Designing an antibody Fv against a PqqD family protein

The target is a PqqD family protein from Bacillota, or possibly one domain of it: MSNIKVDRKGIVMIFIKDKDTEYRIDKEEFGCSIRGKGVYIEGNATVYTILEMYSNTKSVEKVVLGLKEQEEFFESDIMEMLDSVSRQFQDAGVFEEFCLAIKEFHDRNH

The starting design is an antibody Fv: VH: QVQLQESGPGLVKPSETLSLTCSVSGGSIRAFDWTWIRQPPGKGLEWVGYISQTGSTDYNPSLKSRITISVAPSKNHFSLELTSMTAADTAVYYCARGPLLFPDTFGYWGQGTLVTVSS VL: DIVMTQSPVSLPVTPGEPASISCNSSQSLVHRAGNNLLDWYLQKPGQSPKLMIYLASKRYFGVPDRFSGSGSGTDFTLKISRVEAEDVGVYYCMQNLQSPYTFGPGTRVDIK

The predicted pose of the binder on its target:
Amino acid sequence: MSNIKVDRKGIVMIFIKDKDTEYRIDKEEFGCSIRGKGVYIEGNATVYTILEMYSNTKSVEKVVLGLKEQEEFFESDIMEMLDSVSRQFQDAGVFEEFCLAIKEFHDRNH
Amino acid sequence: QVQLQESGPGLVKPSETLSLTCSVSGGSIRAFDWTWIRQPPGKGLEWVGYISQTGSTDYNPSLKSRITISVAPSKNHFSLELTSMTAADTAVYYCARGPLLFPDTFGYWGQGTLVTVSS
Amino acid sequence: DIVMTQSPVSLPVTPGEPASISCNSSQSLVHRAGNNLLDWYLQKPGQSPKLMIYLASKRYFGVPDRFSGSGSGTDFTLKISRVEAEDVGVYYCMQNLQSPYTFGPGTRVDIK
């Protein structure tokens, strides 16, 4: 089942529940906007793709696989992307479970 | 580790077109947004423009009619073309990249390449 | 365009002493979400610029905690609690609230 939604104005969005917070991610022309836990964050289009895959799978391992197979990224690039976004989410105090899952995946596959 | 390296001519004649390439090693070009910034000798920094991973561009209005920024993903390069060069365009040209969140916070820079416009 | 100004133009320092650099913008840099879209860069002699502070107050990865950023709206400050010899260079603020993104003219920090 797809987690992609469209509102009355045609805005494409997804929702991710992470611990006790539900985050709204709106697809934007520049990439995405992310709202939840009282913060606002902008991401590029790659961030939107990562979060969309995560919303559908709730698995960092499957996000990595999807990025390799569907988007044809090299694994080292994927690890850099996930490390970068995780660091920034942690700094903002958001996506706690996602960030922990990334750290665990990194520790297993270093 | 991601490394960026500018390449192109060091000398350009007035009215000619500058063509610069930024080579990306140790990382993917496809995931990120890419930026050109320049610095006239002894002066401050000027944002030239960027290209997003979707191919959308945003250019400094002072240069907009003369700029083209493009990506060659198969070569892991992105490029700047600047037409109708004048002495005012003499500068060190940098390619740069930000992180995935707030991508206009430039954490990665090339070494820079000096381009001199001289008759 | 948003015009950025900095003071002082030049700042001679003694190692171990604090330093403070001001940056002002011609318009508020507060995004509607409350973030201040102001970065600080250091350009050491002969080198490319390096990102030090983003969102006015957040240290970039690997930046020592002796560097701190503060301010809101149009007035921003970069502080170095105890200057080290490696901190020499030109410090630039930059706004990325609206295109074209613009830099301040720079503050040169140098050892006395």

All structures here are computed, and every gain, loss or tie is likewise an estimate, never a measurement. H: and L: mark the binder's heavy and light chains, each numbered sequentially. Residues without a prefix belong to the target.

At the start, CDR-H3 lies between a target strand and neighbouring helices. H:Leu100 rests on Val47 and Met81, and H:Leu101 nestles among Ile41, Val47, Val85, Gln88 and Phe89. H:Leu100 and H:Phe102 form backbone hydrogen bonds with Asn44 and Glu42, while H:Arg97 pairs with Glu80. CDR-H1 covers Phe73, Asp77 and Met81, CDR-H2 reaches Ala45 and Thr46, and CDR-L1 meets Tyr40. Each step mutates the incumbent, the best design so far.

Step 1. For H:p.Leu100Tyr, the model expects binding to fall sharply. The CDR-H3 leucine fits against Val47 and Met81, whereas the tyrosine variant cannot be placed reliably on the target. A rigid ring with a polar tip probably suits this hydrophobic spot poorly. The starting design remains the incumbent.

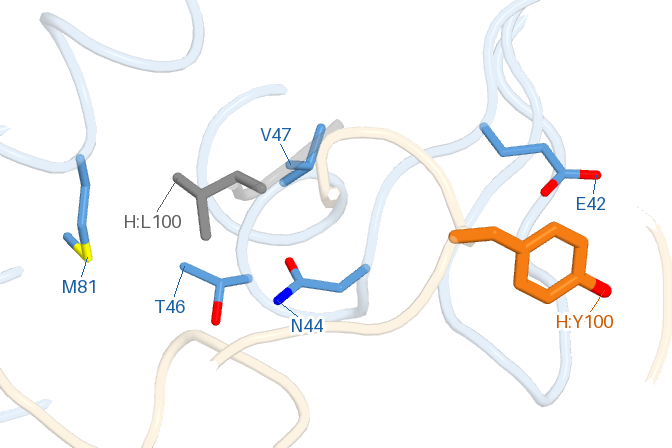
H:p.Leu100Tyr laid onto the earlier pose near Asn44, Val47 and Met81, with the old side chain gray, the new one orange and target residues blue. Only one of the repeated predictions is pictured each time, with dashes for its possible hydrogen bonds; only those that persist from model to model count as bonds in the text.

Step 2. H:p.Gly27Val with L:p.Tyr54Trp is a predicted regression from the incumbent. The CDR-H1 glycine skims Asp77 and Glu80, and the framework tyrosine hydrogen-bonds to Asp91. The variant has no dependable pose. Valine restricts the backbone and tryptophan lacks the hydroxyl, so either could be responsible. Both are dropped.

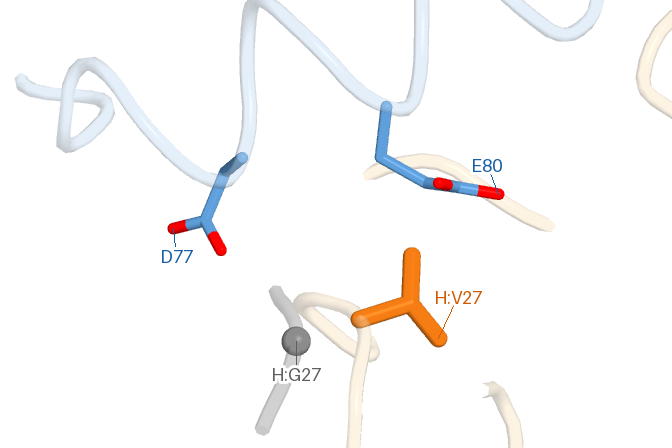
H:p.Gly27Val beside Asp77 and Glu80.

Step 3. Swap in H:p.Ser28Gln, H:p.Ala31Tyr, H:p.Leu100Thr and H:p.Pro103Leu, and the predicted binding is much weaker. In the incumbent, H:Ser28 lies on Asp77, and H:Ala31 sits against Phe73 and Met81 with its backbone bonded to Asn44 and Thr46. Tyrosine may crowd that space, but CDR-H3 also changes and no trustworthy pose emerges, so the cause stays open. The set is discarded.

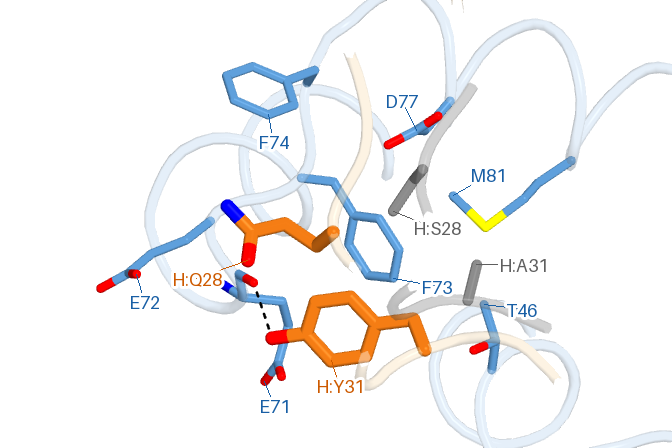
H:p.Ala31Tyr and H:p.Ser28Gln near Thr46, Phe73, Asp77 and Met81.

Step 4. H:p.Pro99Asp, compared with the incumbent, is predicted to enhance affinity greatly. The CDR-H3 proline leans on Gln88, while the aspartate only grazes it, so the contacts do not explain the gain. Removing proline's ring may let the loop settle more comfortably. This variant becomes the incumbent.

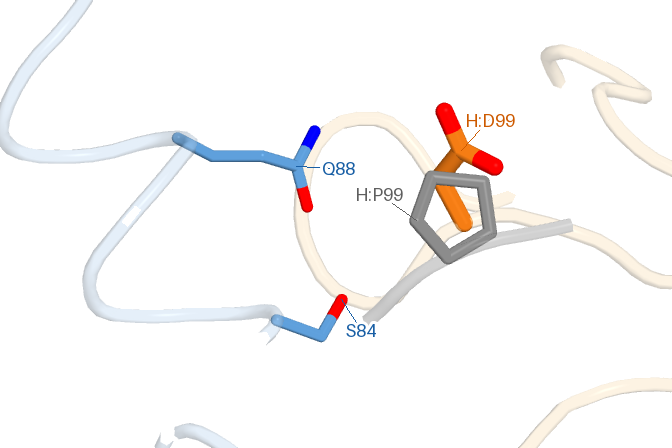
H:p.Pro99Asp beside Ser84 and Gln88.

Step 5. The computed effect of H:p.Asp33Glu with H:p.Phe102Leu is a large drop in target engagement. H:Asp33 in CDR-H1 just brushes Asn44, while H:Phe102 covers Ile41 and Glu42. With the variant's placement uncertain, one can only infer that leucine covers the strand less well or that the longer glutamate fits badly. Neither is kept.

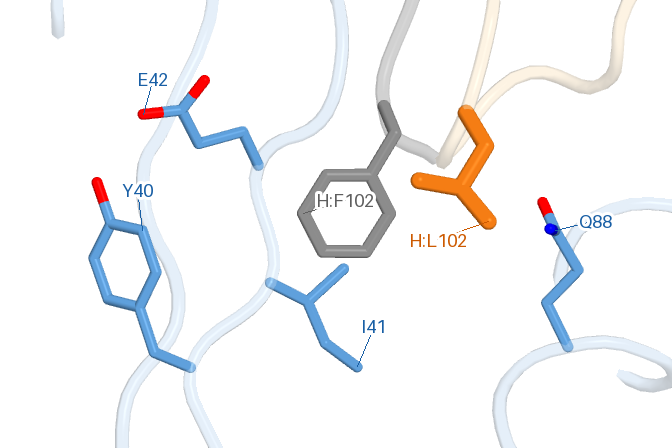
H:p.Phe102Leu near Tyr40, Ile41, Glu42 and Gln88.

Step 6. With H:p.Pro103Tyr and L:p.Leu37Ile in place, the binder is predicted to underperform the incumbent by a wide margin. The proline lies along Glu42, Gly43 and Asn44, and the tyrosine exchanges Glu42 for Phe30. Position L:37 makes no lasting contact in either form. H:Asp99 gains bonds to Ser84 and Arg87, but H:Phe102 loses its hold on Glu42, including the backbone bond. This suggests that the proline helps align CDR-H3 with the strand. The incumbent stands.

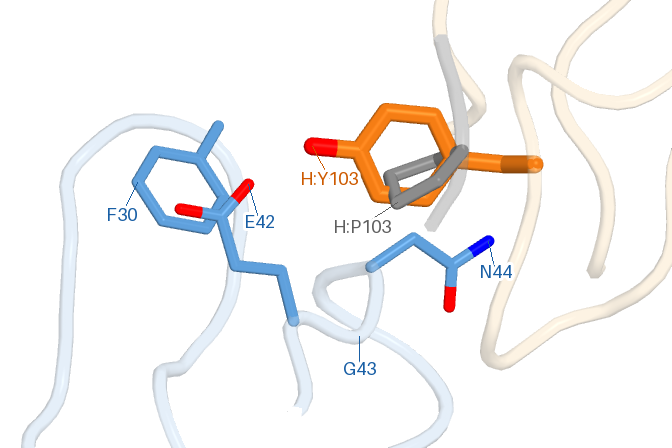
H:p.Pro103Tyr near Phe30, Glu42, Gly43 and Asn44.

Step 7. For H:p.Tyr50Trp, H:p.Ser56Thr, H:p.Leu101Pro and L:p.Ala33Leu together, the model expects binding to fall steeply. Originally H:Tyr50 and H:Ser56 have little or no target contact, L:Ala33 touches Tyr40, and H:Leu101 fills the hydrophobic pocket around Val85 and Phe89. No reliable pose results. Proline, shorter and lacking a backbone NH, is a plausible culprit, though it is not tested alone. All are set aside.

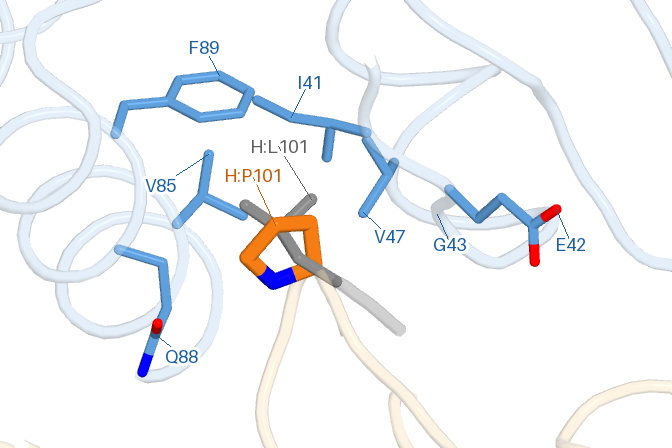
H:p.Leu101Pro among Ile41, Val47, Val85, Gln88 and Phe89.

Step 8. The combination of H:p.Ser28Pro, H:p.Asp33Tyr, H:p.Phe102Gly and H:p.Tyr108Asp is a large predicted regression. The original residues meet Asp77, Asn44, the Ile41–Glu42 strand and Arg87 respectively, H:Asp33 and H:Tyr108 only faintly. The model finds no convincing placement for the variant. Glycine removes the ring that covers the strand, which may matter, but the other mutations could contribute too. None carries forward.

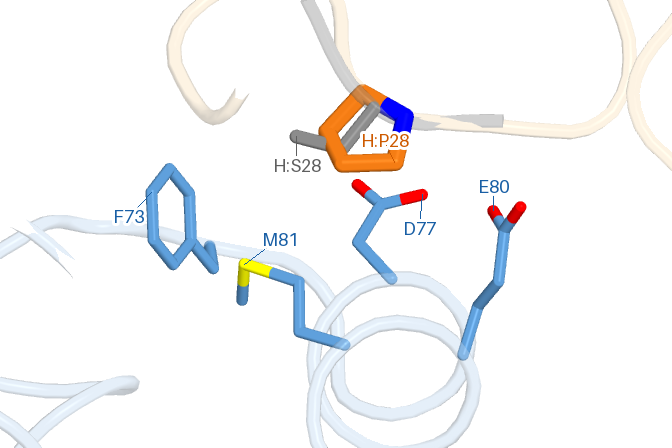
H:p.Ser28Pro near Phe73, Asp77, Glu80 and Met81.

Step 9. Swap in H:p.Gln53Asp and L:p.Ala33Asn, and the binder ends up stronger in the prediction. In CDR-H2, aspartate keeps the glutamine's hydrogen bond to Thr46 and adds bonds to the backbone of Ala45 and Thr46. A carboxylate is a natural partner for the exposed NH groups at the start of a helix. L:Asn33 rests on Tyr40 as the alanine does, and H:Asp33 gains a bond to Asn44. Neither mutation is isolated, so these bonds need not be the cause. Both enter the incumbent.

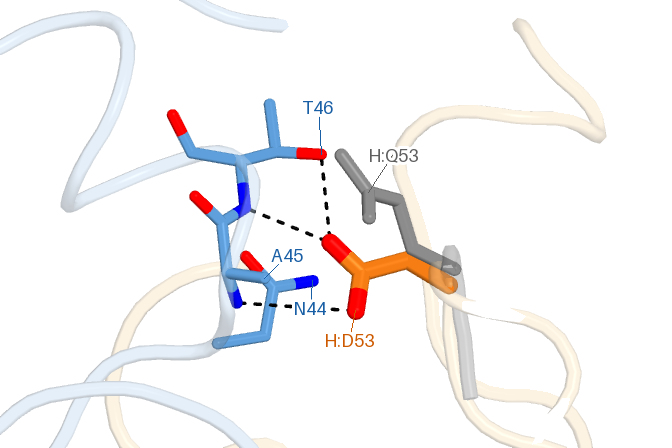
H:p.Gln53Asp beside Asn44, Ala45 and Thr46.

Step 10. H:p.Thr54Ser, H:p.Ser56Arg, L:p.Val30Leu and L:p.Leu37Tyr, compared with the incumbent, are together predicted to enhance affinity. H:Ser56 touches Phe30, whereas the arginine forms a salt bridge with Glu29. Where L:Leu37 has no stable contact, the tyrosine lies against Glu42 and hydrogen-bonds to it. H:Ser54 still only skims Ala45, and L:Leu30 stays off the target. H:Leu100 gives up Val47 and Ser84, while H:Leu101 gains a backbone bond to Gln88. Pairing the two glutamates plausibly helps, although the credit belongs to the set, which becomes the incumbent.

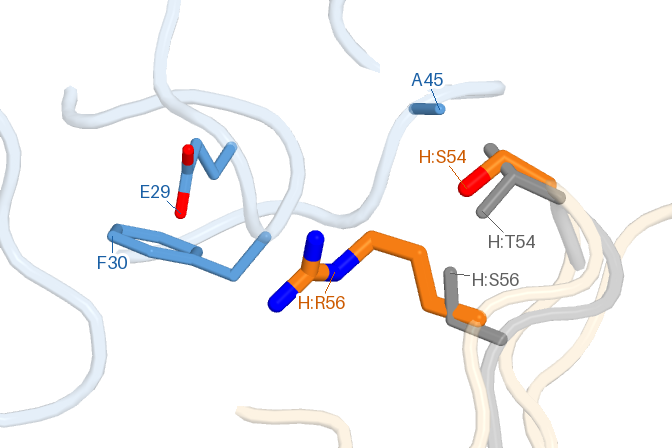
H:p.Ser56Arg and H:p.Thr54Ser near Glu29, Phe30 and Ala45.

Step 11. The computed effect of L:p.His31Gln with L:p.Arg32Phe leaves target engagement about level with the incumbent. Neither CDR-L1 position holds a persistent contact before or after, which probably explains the tolerance. H:Leu100 regains Val47 without evident benefit, and the incumbent is retained.

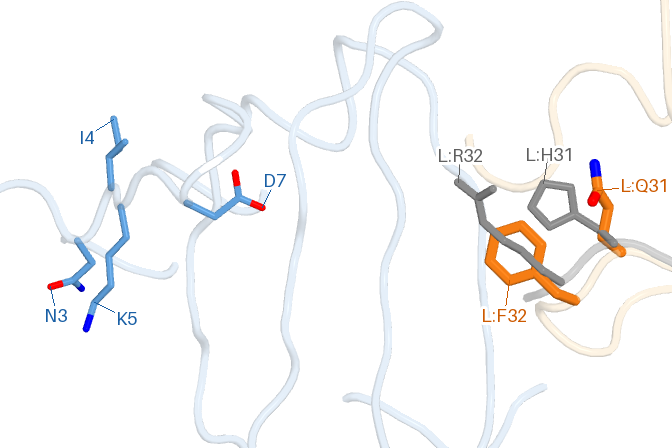
L:p.His31Gln and L:p.Arg32Phe with Asn3, Ile4, Lys5 and Asp7.

Step 12. With H:p.Gly27Lys and H:p.Leu100Phe in place, the binder is predicted to trail the incumbent badly. Lysine turns a glancing contact into a salt bridge with Glu80. Phenylalanine keeps the leucine's contacts with Thr46, Met81 and Val85 and adds Val47 and Ser84, but loses the backbone bond to Gln88. In CDR-H1, H:Ala31 loses its bond to Thr46, H:Asp33 its bond to Asn44, and H:Phe32 its contact with Glu80. Either mutation could be displacing that loop, and both are dropped.

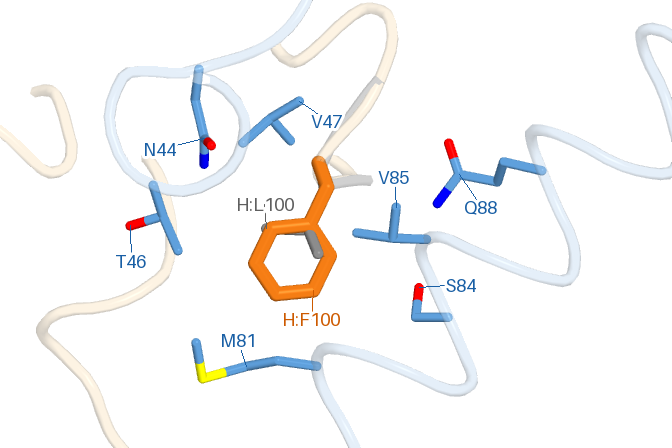
H:p.Leu100Phe among Thr46, Val47, Met81, Ser84 and Val85.

Step 13. For H:p.Leu101Arg with L:p.Gln98Ser, the model expects binding to fall markedly. The binder adopts a different pose, with the arginine against Phe15 and salt-bridged to Glu22, away from the leucine's pocket. Position L:98 in CDR-L3 has no regular contact either way. The likeliest reading is that the hydrophobic pocket cannot accommodate a charge. The incumbent is unchanged.

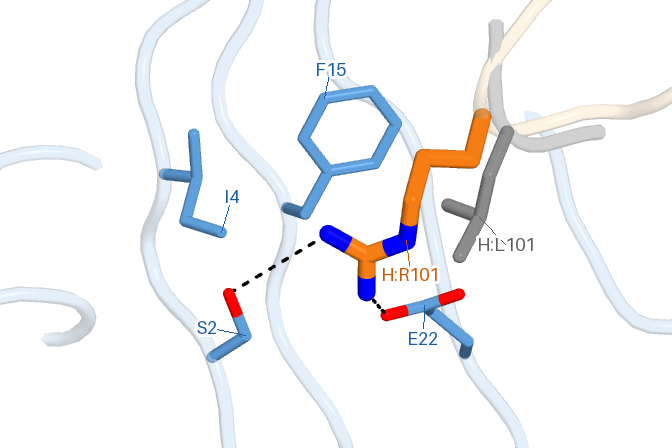
H:p.Leu101Arg near Phe15 and Glu22, with the earlier binder laid onto the variant's pose.

Step 14. H:p.Leu100Thr, this time alone, is a large predicted regression. Threonine keeps the backbone bond to Asn44, touches Val47 and hydrogen-bonds to Ser84, but no longer reaches Met81 or Val85. H:Leu101 also leaves Val85, and the CDR-H1 bonds from H:Ala31 to Thr46 and H:Asp33 to Asn44 disappear. New polar contacts with Asp77 and Arg87 apparently cannot compensate for the lost hydrophobic fit. Leucine stays.

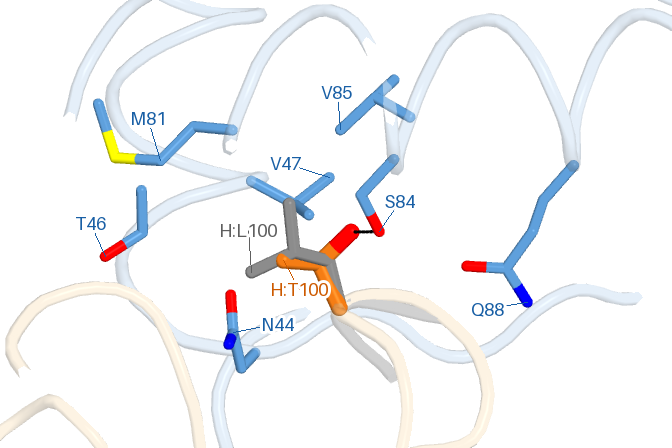
H:p.Leu100Thr near Asn44, Val47, Met81, Ser84 and Val85.

Step 15. Swap in H:p.Arg30Met and H:p.Pro103Leu, and the modelled binder ends up far weaker. Methionine preserves the CDR-H1 contact with Phe73 but cannot donate arginine's hydrogen bonds to the backbone of Glu71 and Glu72. Where H:Pro103 now just brushes Asn44, leucine presses on Phe30, Gly43 and Asn44. H:Phe102 loses side-chain contact with Glu42, echoing step 6, and L:Asn35 loses its bond to Tyr40. Both mutations may contribute, and neither is kept.

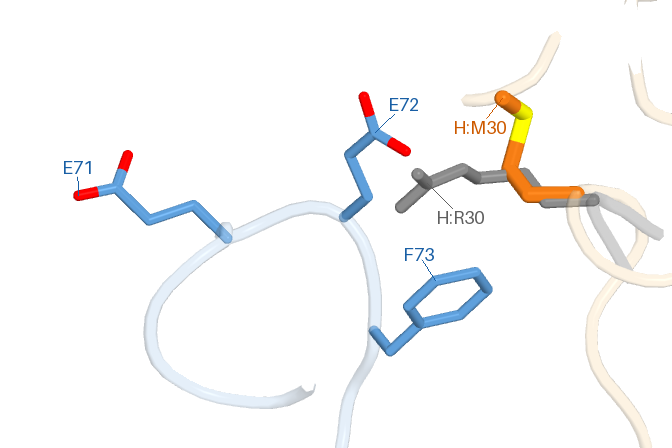
H:p.Arg30Met beside Glu71, Glu72 and Phe73.

Step 16. H:p.Ser54Ala with H:p.Leu100Gln, compared with the incumbent, is predicted to reduce affinity. Alanine grazes Ala45 just as serine does. Glutamine, unlike threonine, reaches Met81 and Val85, perhaps explaining the milder loss, but it brings a polar amide into hydrophobic surroundings. The same CDR-H1 bonds to Thr46 and Asn44 vanish again. The incumbent holds.

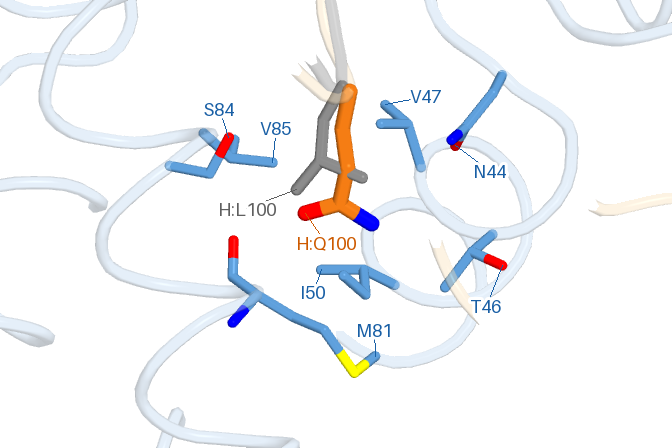
H:p.Leu100Gln among Asn44, Val47, Met81, Ser84 and Val85.

Step 17. The computed effect of H:p.Asp53His with L:p.Asn96Glu is target engagement comparable to the incumbent's. Histidine stays against Ala45 but gives up the aspartate's hydrogen bonds to Asn44, Ala45 and Thr46. Position L:96 remains off the target. The contacts do not account for the tie, which cautions against treating the H:Asp53 bonds as essential. The pair is not adopted.

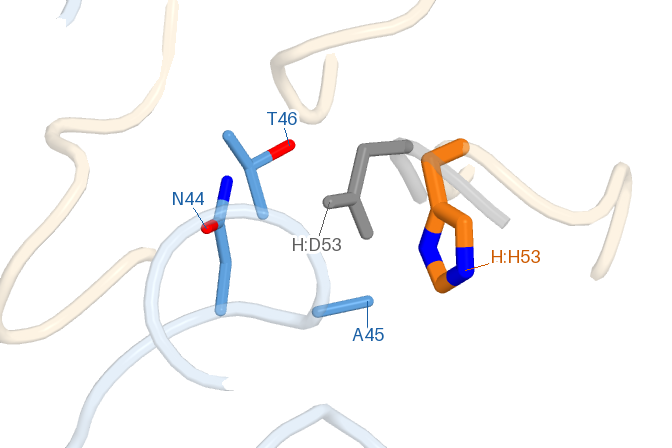
H:p.Asp53His beside Asn44, Ala45 and Thr46.

The best design overall is the incumbent from step 10: VH: QVQLQESGPGLVKPSETLSLTCSVSGGSIRAFDWTWIRQPPGKGLEWVGYISDSGRTDYNPSLKSRITISVAPSKNHFSLELTSMTAADTAVYYCARGDLLFPDTFGYWGQGTLVTVSS VL: DIVMTQSPVSLPVTPGEPASISCNSSQSLLHRNGNNYLDWYLQKPGQSPKLMIYLASKRYFGVPDRFSGSGSGTDFTLKISRVEAEDVGVYYCMQNLQSPYTFGPGTRVDIK

It carries H:p.Gln53Asp, H:p.Thr54Ser, H:p.Ser56Arg, H:p.Pro99Asp, L:p.Val30Leu, L:p.Ala33Asn and L:p.Leu37Tyr. It is predicted to bind far better than the starting design, and its interface is modelled with confidence.

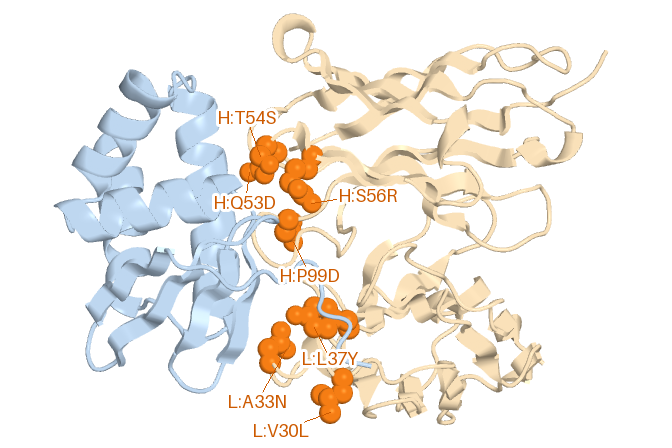
The final complex, with the target pale blue, the binder pale orange and the side chains that differ from the start as orange spheres.

The predictions favor a hydrophobic CDR-H3 tip held against the target by backbone bonds. H:Leu100 suits the surface at Met81 and Val85, H:Leu101 fills the pocket running from Ile41 to Phe89, and H:Phe102 covers the strand at Glu42. Aspartate in place of proline at H:99 is the only gain traced to a single mutation. Proline at H:103, a small residue at H:31 and arginine at H:30 are favored too, though their replacements are only tested alongside other mutations.

Around that core, the predictions favor polar partners for acidic residues: H:Arg56 for Glu29, L:Tyr37 for Glu42 and the original H:Arg97 for Glu80. Positions H:53, L:31, L:32 and L:96 appear more tolerant. The predictions argue against aromatic or polar replacements at H:100, proline or arginine at H:101, smaller residues at H:102, and new contacts gained at the expense of the bonds to Glu42, Asn44 and Thr46.